# Binding a MarR family regulator with a helical minibinder

A phenylalanine sits on a helix of this target, a DNA-binding MarR family transcriptional regulator from Alphaproteobacteria. With nearby prolines, it forms a nonpolar patch bordered by charged side chains.

Target sequence: MLTLEEATPQDLVAACRRLYASIDRLDAKAANTVGVSRNDLRCLNMLAEEPAKPSKIAEELGLTTGSVTTLLDRLERANLAKRERDPDDRRGIIVRPTPYLFETLGPIYSGVAKEIERTAAEYSTEERKAAVKHLNDASSAYEVVTSLDDR

Starting binder, 71 residues: MSEEEELRERIARNIENMFDWIDNRIQSFKDLVENNPDMSKEEIRKEFRRMIIDILYYYEDFLEYIKKLIE

Modelled complex:
Amino acid sequence: MLTLEEATPQDLVAACRRLYASIDRLDAKAANTVGVSRNDLRCLNMLAEEPAKPSKIAEELGLTTGSVTTLLDRLERANLAKRERDPDDRRGIIVRPTPYLFETLGPIYSGVAKEIERTAAEYSTEERKAAVKHLNDASSAYEVVTSLDDR
Amino acid sequence: MSEEEELRERIARNIENMFDWIDNRIQSFKDLVENNPDMSKEEIRKEFRRMIIDILYYYEDFLEYIKKLIE
Repeated sequence: MLTLEEATPQDLVAACRRLYASIDRLDAKAANTVGVSRNDLRCLNMLAEEPAKPSKIAEELGLTTGSVTTLLDRLERANLAKRERDPDDRRGIIVRPTPYLFETLGPIYSGVAKEIERTAAEYSTEERKAAVKHLNDASSAYEVVTSLDDR
Repeated sequence: MSEEEELRERIARNIENMFDWIDNRIQSFKDLVENNPDMSKEEIRKEFRRMIIDILYYYEDFLEYIKKLIE
């Protein structure tokens, strides 16, 4: 249990950096388990949220059209994603996740969720509120700085 | 764990994954509409149709995948 005298704003910054390092290690393990690259994994996580056009994937990942095509070829061979005709544009395609993607990656990421929930159950209501607020504020800070880089 | 128990758990997990994905896809549509109050009626209709099509495609893939698991 932390007190105001024991926690500083710098402690929160350090905690964010440690969290990132842990997330990065998990993503590396997930990519290795599935046999894909880190960019492949980023694409799969994006598709897990919503199917996407190749142009959207290129934009979000900072990749060229050719790189996206090569990436999608790998994912389809692995049965992790599927390209389908866009019902609204017969010349376009939509990339969709497969059930195999969720069966393969799900246990890895759900294990983290279970551990977070288990430890968070020991927090008070106020401690959980503060933790959620901090994570949201930290996320916003990353977004603000990322938007500046567009300049 | 027996092969039959493993199969039952694998099927249950895939069913759970399907519903989780559908819920998330629906939430994405809700968020899109809520965060874009200037969307026209036509744009909303298009995005709703897109959501339904995505769900139907996933469900079709899910059925095919389950069929392969029990074969």

All structures here were predicted, and every change in binding came from a computational model's assessment of them, with nothing measured. Target residues are labelled as such below, and all others belong to the binder.

## The acidic border

The first mutant combined R49K and Y65H on the binder's second helix. R49 had formed a salt bridge with target D88, while Y65 had rested against target P99, Y100 and E103, hydrogen-bonding to the glutamate. Computed binding went down. K49 found no lasting partner, and H65 kept the hydrogen bond but lost the packing against target E103. Shorter reach may have mattered at either position.

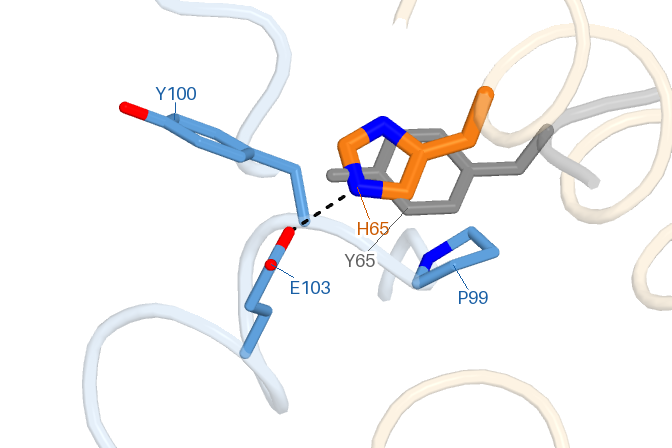
Y65H is shown beside target P99, Y100 and E103, with the old side chain gray, the new one orange and target residues blue. These views use one predicted model apiece and draw its polar contacts as dashes; the text goes by what most predictions agree on, which may be fewer bonds.

On the first helix, N14V replaced a hydrogen-bond partner of target E103, and S28D replaced a serine that grazed target E49 and E50. The mutant ranked far worse than the starting design and could not be placed reliably on the target. Valine's side chain cannot hydrogen-bond and aspartate may repel the glutamates, so either swap could have been responsible.

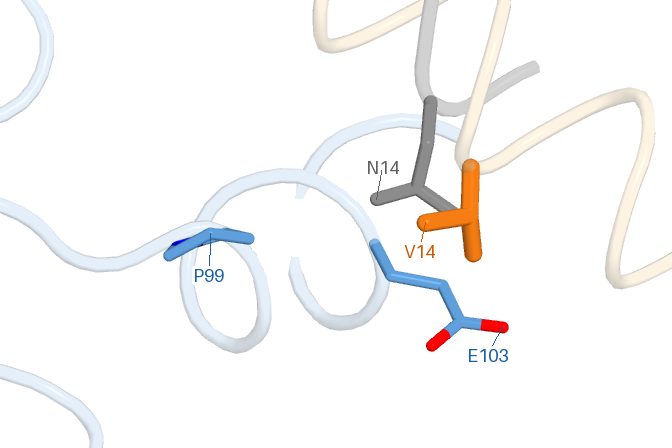
N14V is shown with target P99 and E103.

## The central patch

Y57V and Y58F altered neighbouring tyrosines. Y57 had lain against target E84 and R96, and Y58 against target P99 and F102, the phenylalanine of the patch. The modelled interaction got stronger, making this the best design so far. V57 touched only target R96, while F58 kept both partners. A ring without a hydroxyl plausibly suited the nonpolar surface, although neither swap was tested alone.

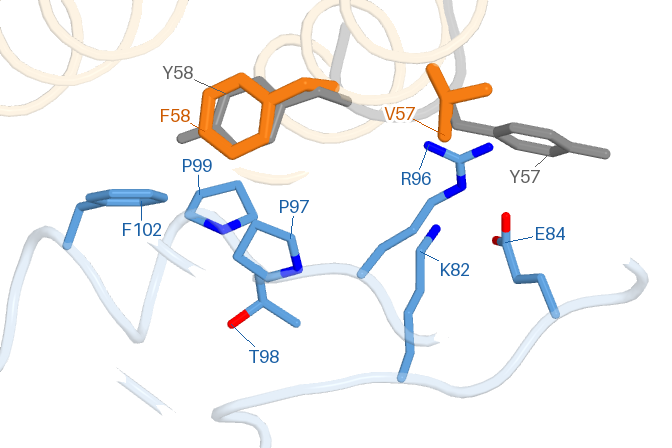
Y57V and Y58F appear with target E84, R96, P99 and F102.

From that design, V57L enlarged the residue against target R96, and F58Y restored the hydroxyl beside target P99 and F102. This pair scored below the best design so far. Both positions kept their partners, so their contacts offered little explanation, though elsewhere W21 lost a hydrogen bond to the backbone of target A48.

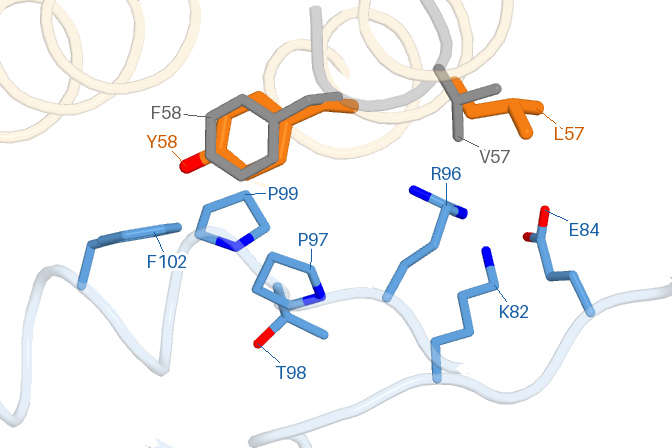
V57L and F58Y appear with target R96, P99 and F102.

R10N removed an arginine that paired with target E103, and the accompanying F58L removed the ring lying on target P99 and F102. Computed binding fell sharply, and no dependable arrangement of the complex emerged. The lost charge, the lost ring or both may have been the cause.

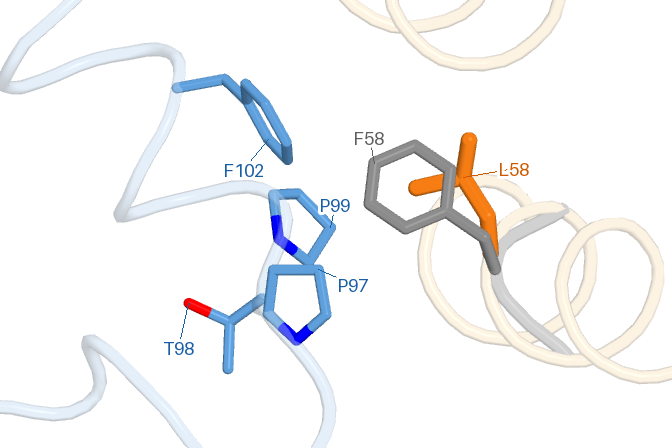
F58L is laid onto the earlier design's pose near target P99 and F102.

V57D and F58T put polar groups where valine had met target R96 and phenylalanine had met target P99 and F102. The mutant ranked worse. D57 still touched target R96 but sat near the like-charged target E84, and D54 lost its salt bridge to target R96. T58 only brushed that arginine, while F62 took up contact with target P99 and F102, perhaps cushioning the loss of the ring.

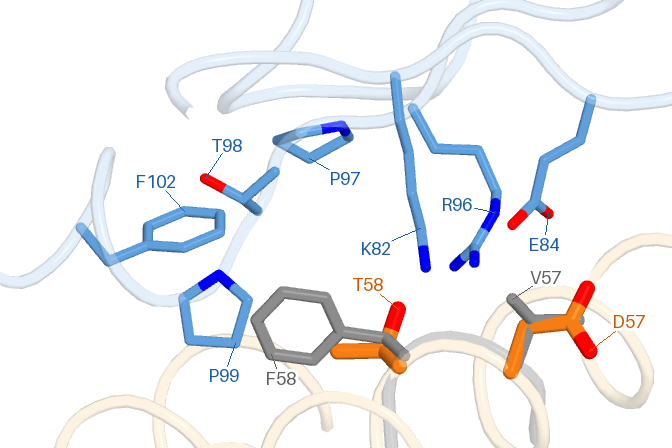
V57D and F58T are drawn among target E84, R96, P99 and F102.

## Along the binder's second helix

R13K and R50K exchanged arginines that had formed salt bridges with target E103 and D88, respectively. Computed binding stayed about level, and the swaps were not kept. K13 had no stable contact and K50 scarcely reached target D88, suggesting that these two bridges added little, at least while the positive charges remained.

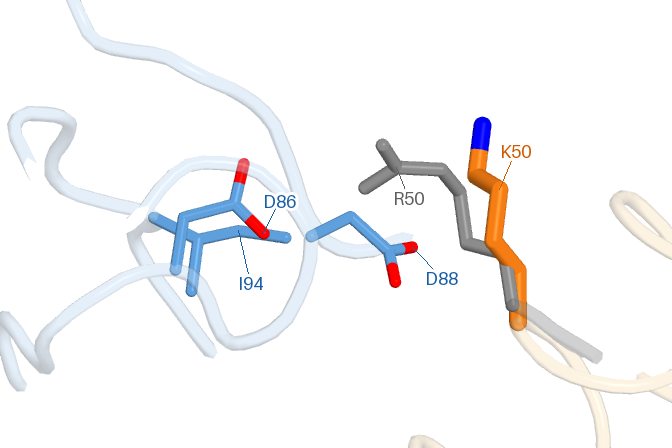
R50K is shown near target D86, D88 and I94.

Another mutant paired R50I, at the bridge to target D88, with Y65F, at the tyrosine hydrogen-bonded to target E103. The modelled interaction weakened. I50 leaned on target D88, and F65 still lay against target P99, Y100 and E103. Nonpolar contact was probably a poor substitute for polar bonds to these acids.

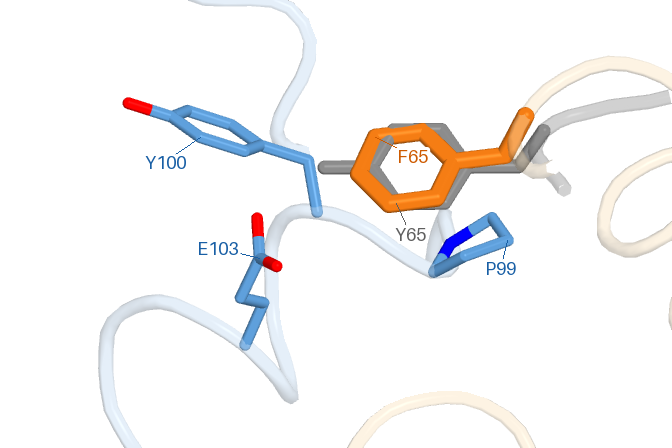
Y65F is shown with target P99, Y100 and E103.

I52E changed a residue with no regular target contact, while V57Y put tyrosine back in place of the valine on target R96. The result ranked about the same and was set aside. E52 found no partner, and Y57 touched target E84 and R96 again. This hinted that the earlier gain owed more to Y58F than to Y57V, though I52E clouded the comparison.

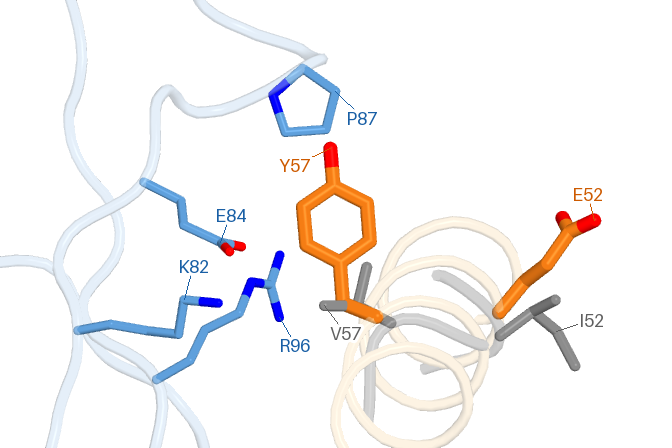
V57Y and I52E appear with target K82, E84, P87 and R96.

## Around target F102

F58V, made alone, put a small branched side chain in place of the ring on target P99 and F102. It scored far below the best design so far, and its position on the target was uncertain. Valine was probably too short to cover the patch, and it also favors helices less.

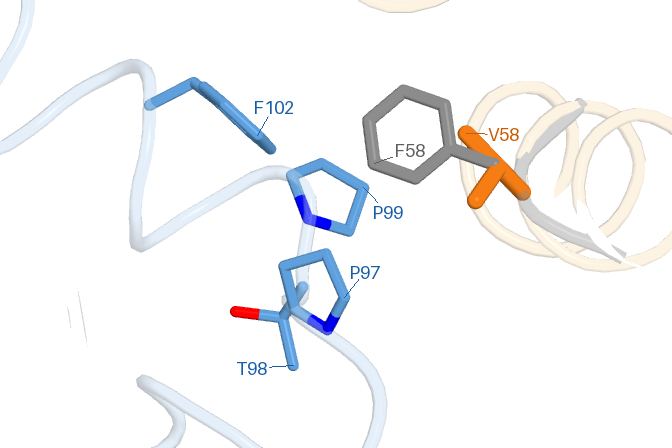
F58V is overlaid on the earlier design's pose beside target P99 and F102.

W21Y replaced a tryptophan that had touched target P51 and F102 and hydrogen-bonded to the backbone of target A48. Computed binding went up, and Y21 was carried forward with V57 and F58. The tyrosine retained only the contact with target F102. A smaller ring may have fitted more easily, but the contacts did not explain the gain.

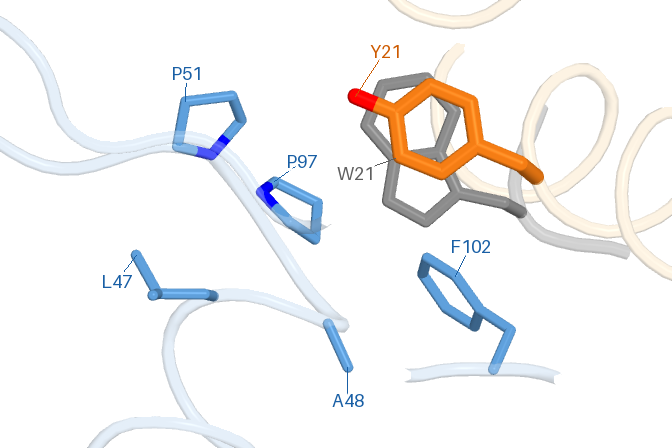
W21Y is drawn with target A48, P51 and F102.

## Target E49, E50 and their surroundings

R25D reversed a charge that had paired with target E50. Alongside it, D54Y replaced an aspartate that lay on target P51, near target E50, and bridged to target R96. The modelled interaction became much weaker, with no trustworthy placement. Both swaps removed complementary charges, and repulsion at 25 or crowding at 54 may have added to the cost.

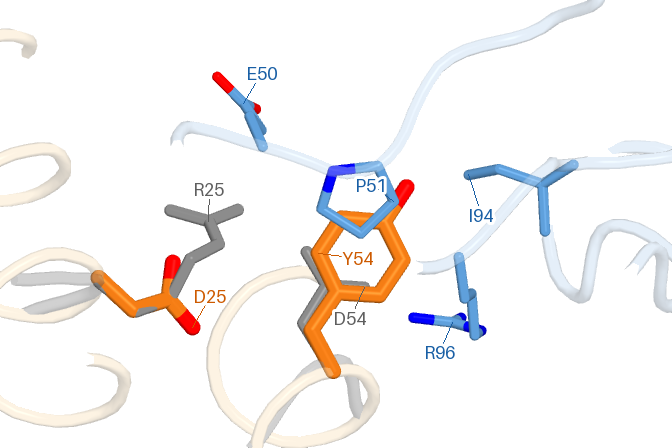
R25D and D54Y are laid onto the earlier design's pose with target E50, P51 and R96.

R50N and Y65G came next. In the best design so far, R50 now bridged to target E50 and hydrogen-bonded to the backbone of target P51, while Y65 still covered target P99, Y100 and E103. This mutant ranked far worse, leaving the bound geometry unresolved. Asparagine lacks arginine's charge and reach, and glycine both removes the ring and tends to loosen helices, so each could have contributed.

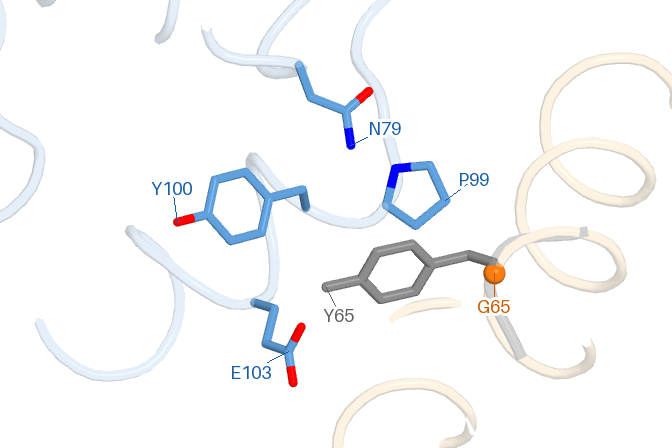
Y65G is overlaid on the earlier design's pose near target P99, Y100 and E103.

I11V trimmed a residue without a consistent target partner, and S28K lengthened one that had just grazed target E49. The pair scored above the best design so far, and both swaps were kept. V11 still had no partner, whereas K28 formed a salt bridge with target E49 and lay against target E50, which R25 no longer contacted. The new charge pair was the likelier cause, though V11 may have helped indirectly.

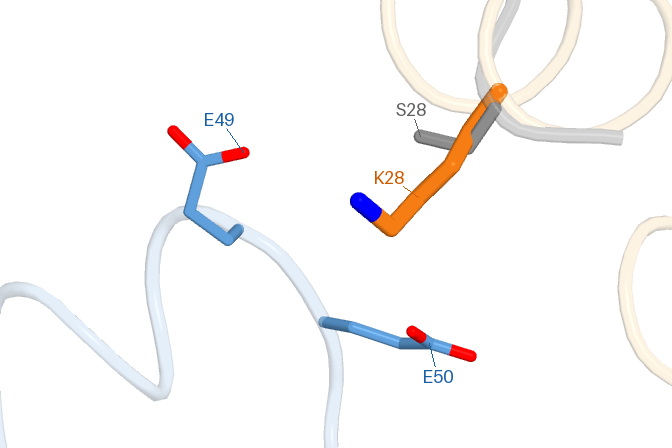
S28K is shown beside target E49 and E50.

K28I then replaced only that lysine beside target E49 and E50. Computed binding dropped steeply, and the model gave no reliable complex. Because serine had been tolerated here, the lost bridge was probably only part of the reason: a bulky nonpolar group may also have sat poorly between two acids.

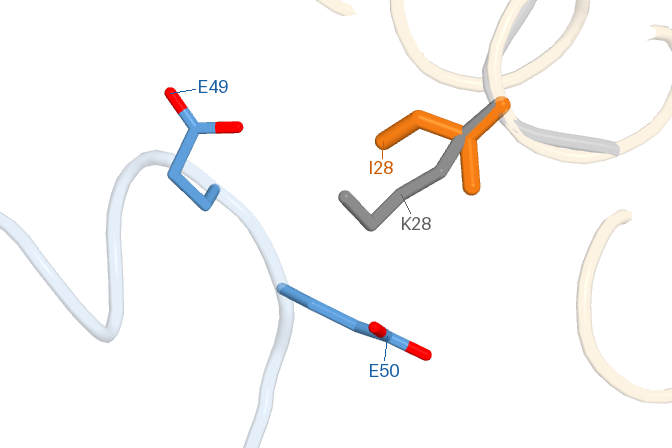
K28I is laid onto the earlier design's pose beside target E49 and E50.

## The aromatic contacts

F58V was tried again, now alongside V11, Y21 and K28, removing the ring from target P99 and F102. It ranked far worse than the best design so far. V58 made no sustained contact with the target, supporting the inference that valine could not reach the patch.

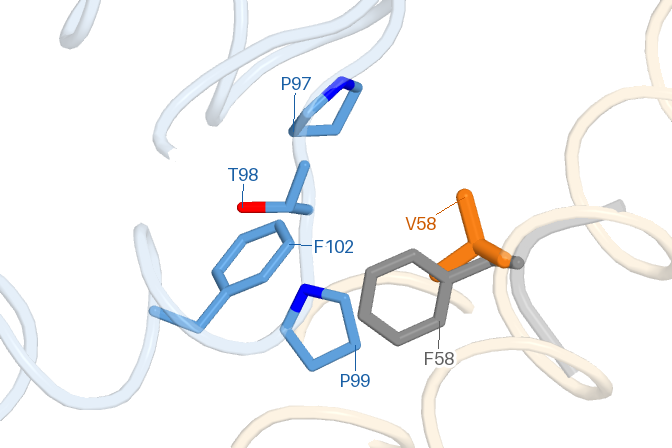
F58V is drawn with target P97, T98, P99 and F102.

R10L replaced the arginine bridging to target E103, and Y21F took the hydroxyl off the ring against target F102. The modelled interaction got far weaker, and no clear binding arrangement was found. Both mutants lacking R10 fared badly, which pointed toward its salt bridge, but each carried a second swap.

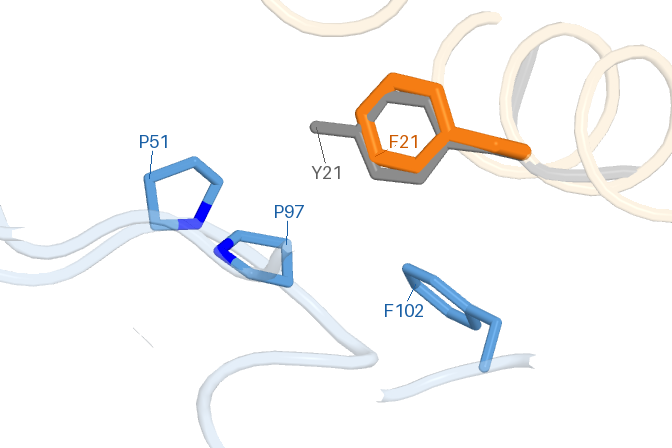
Y21F is overlaid on the earlier design's pose with target P51, P97 and F102.

## The whole interface

The best design overall carried I11V, W21Y, S28K, Y57V and Y58F. It ranked far better than the start, and its interface was predicted with confidence.

Final sequence: MSEEEELRERVARNIENMFDYIDNRIQKFKDLVENNPDMSKEEIRKEFRRMIIDILVFYEDFLEYIKKLIE

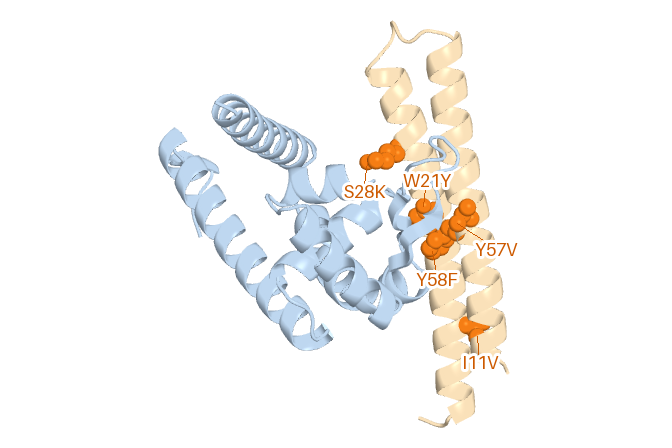
The final complex is shown with the target pale blue, the binder pale orange and side chains that differ from the start as orange spheres.

The predictions favored aromatic rings over the target's nonpolar surface: phenylalanine at 58 on target P99 and F102, tyrosine over tryptophan at 21, and, less certainly, tyrosine at 65. Position 57 appeared to accept valine or tyrosine.

Around that centre, they favored polar and charged partners, most clearly lysine at 28 for target E49. R10, R13 and N14 met target E103, R49 and R50 met target D88, and D54 and D61 paired with target R96 and K82, respectively. None of these others was tested alone, and lysine seemed acceptable at 13 and 50.

The clearest things to avoid were valine at 58 and isoleucine at 28. Paired swaps also argued against other nonaromatic residues at 58, acids at 25, 28 or 57, and removing the charges at 10, 50 or 54.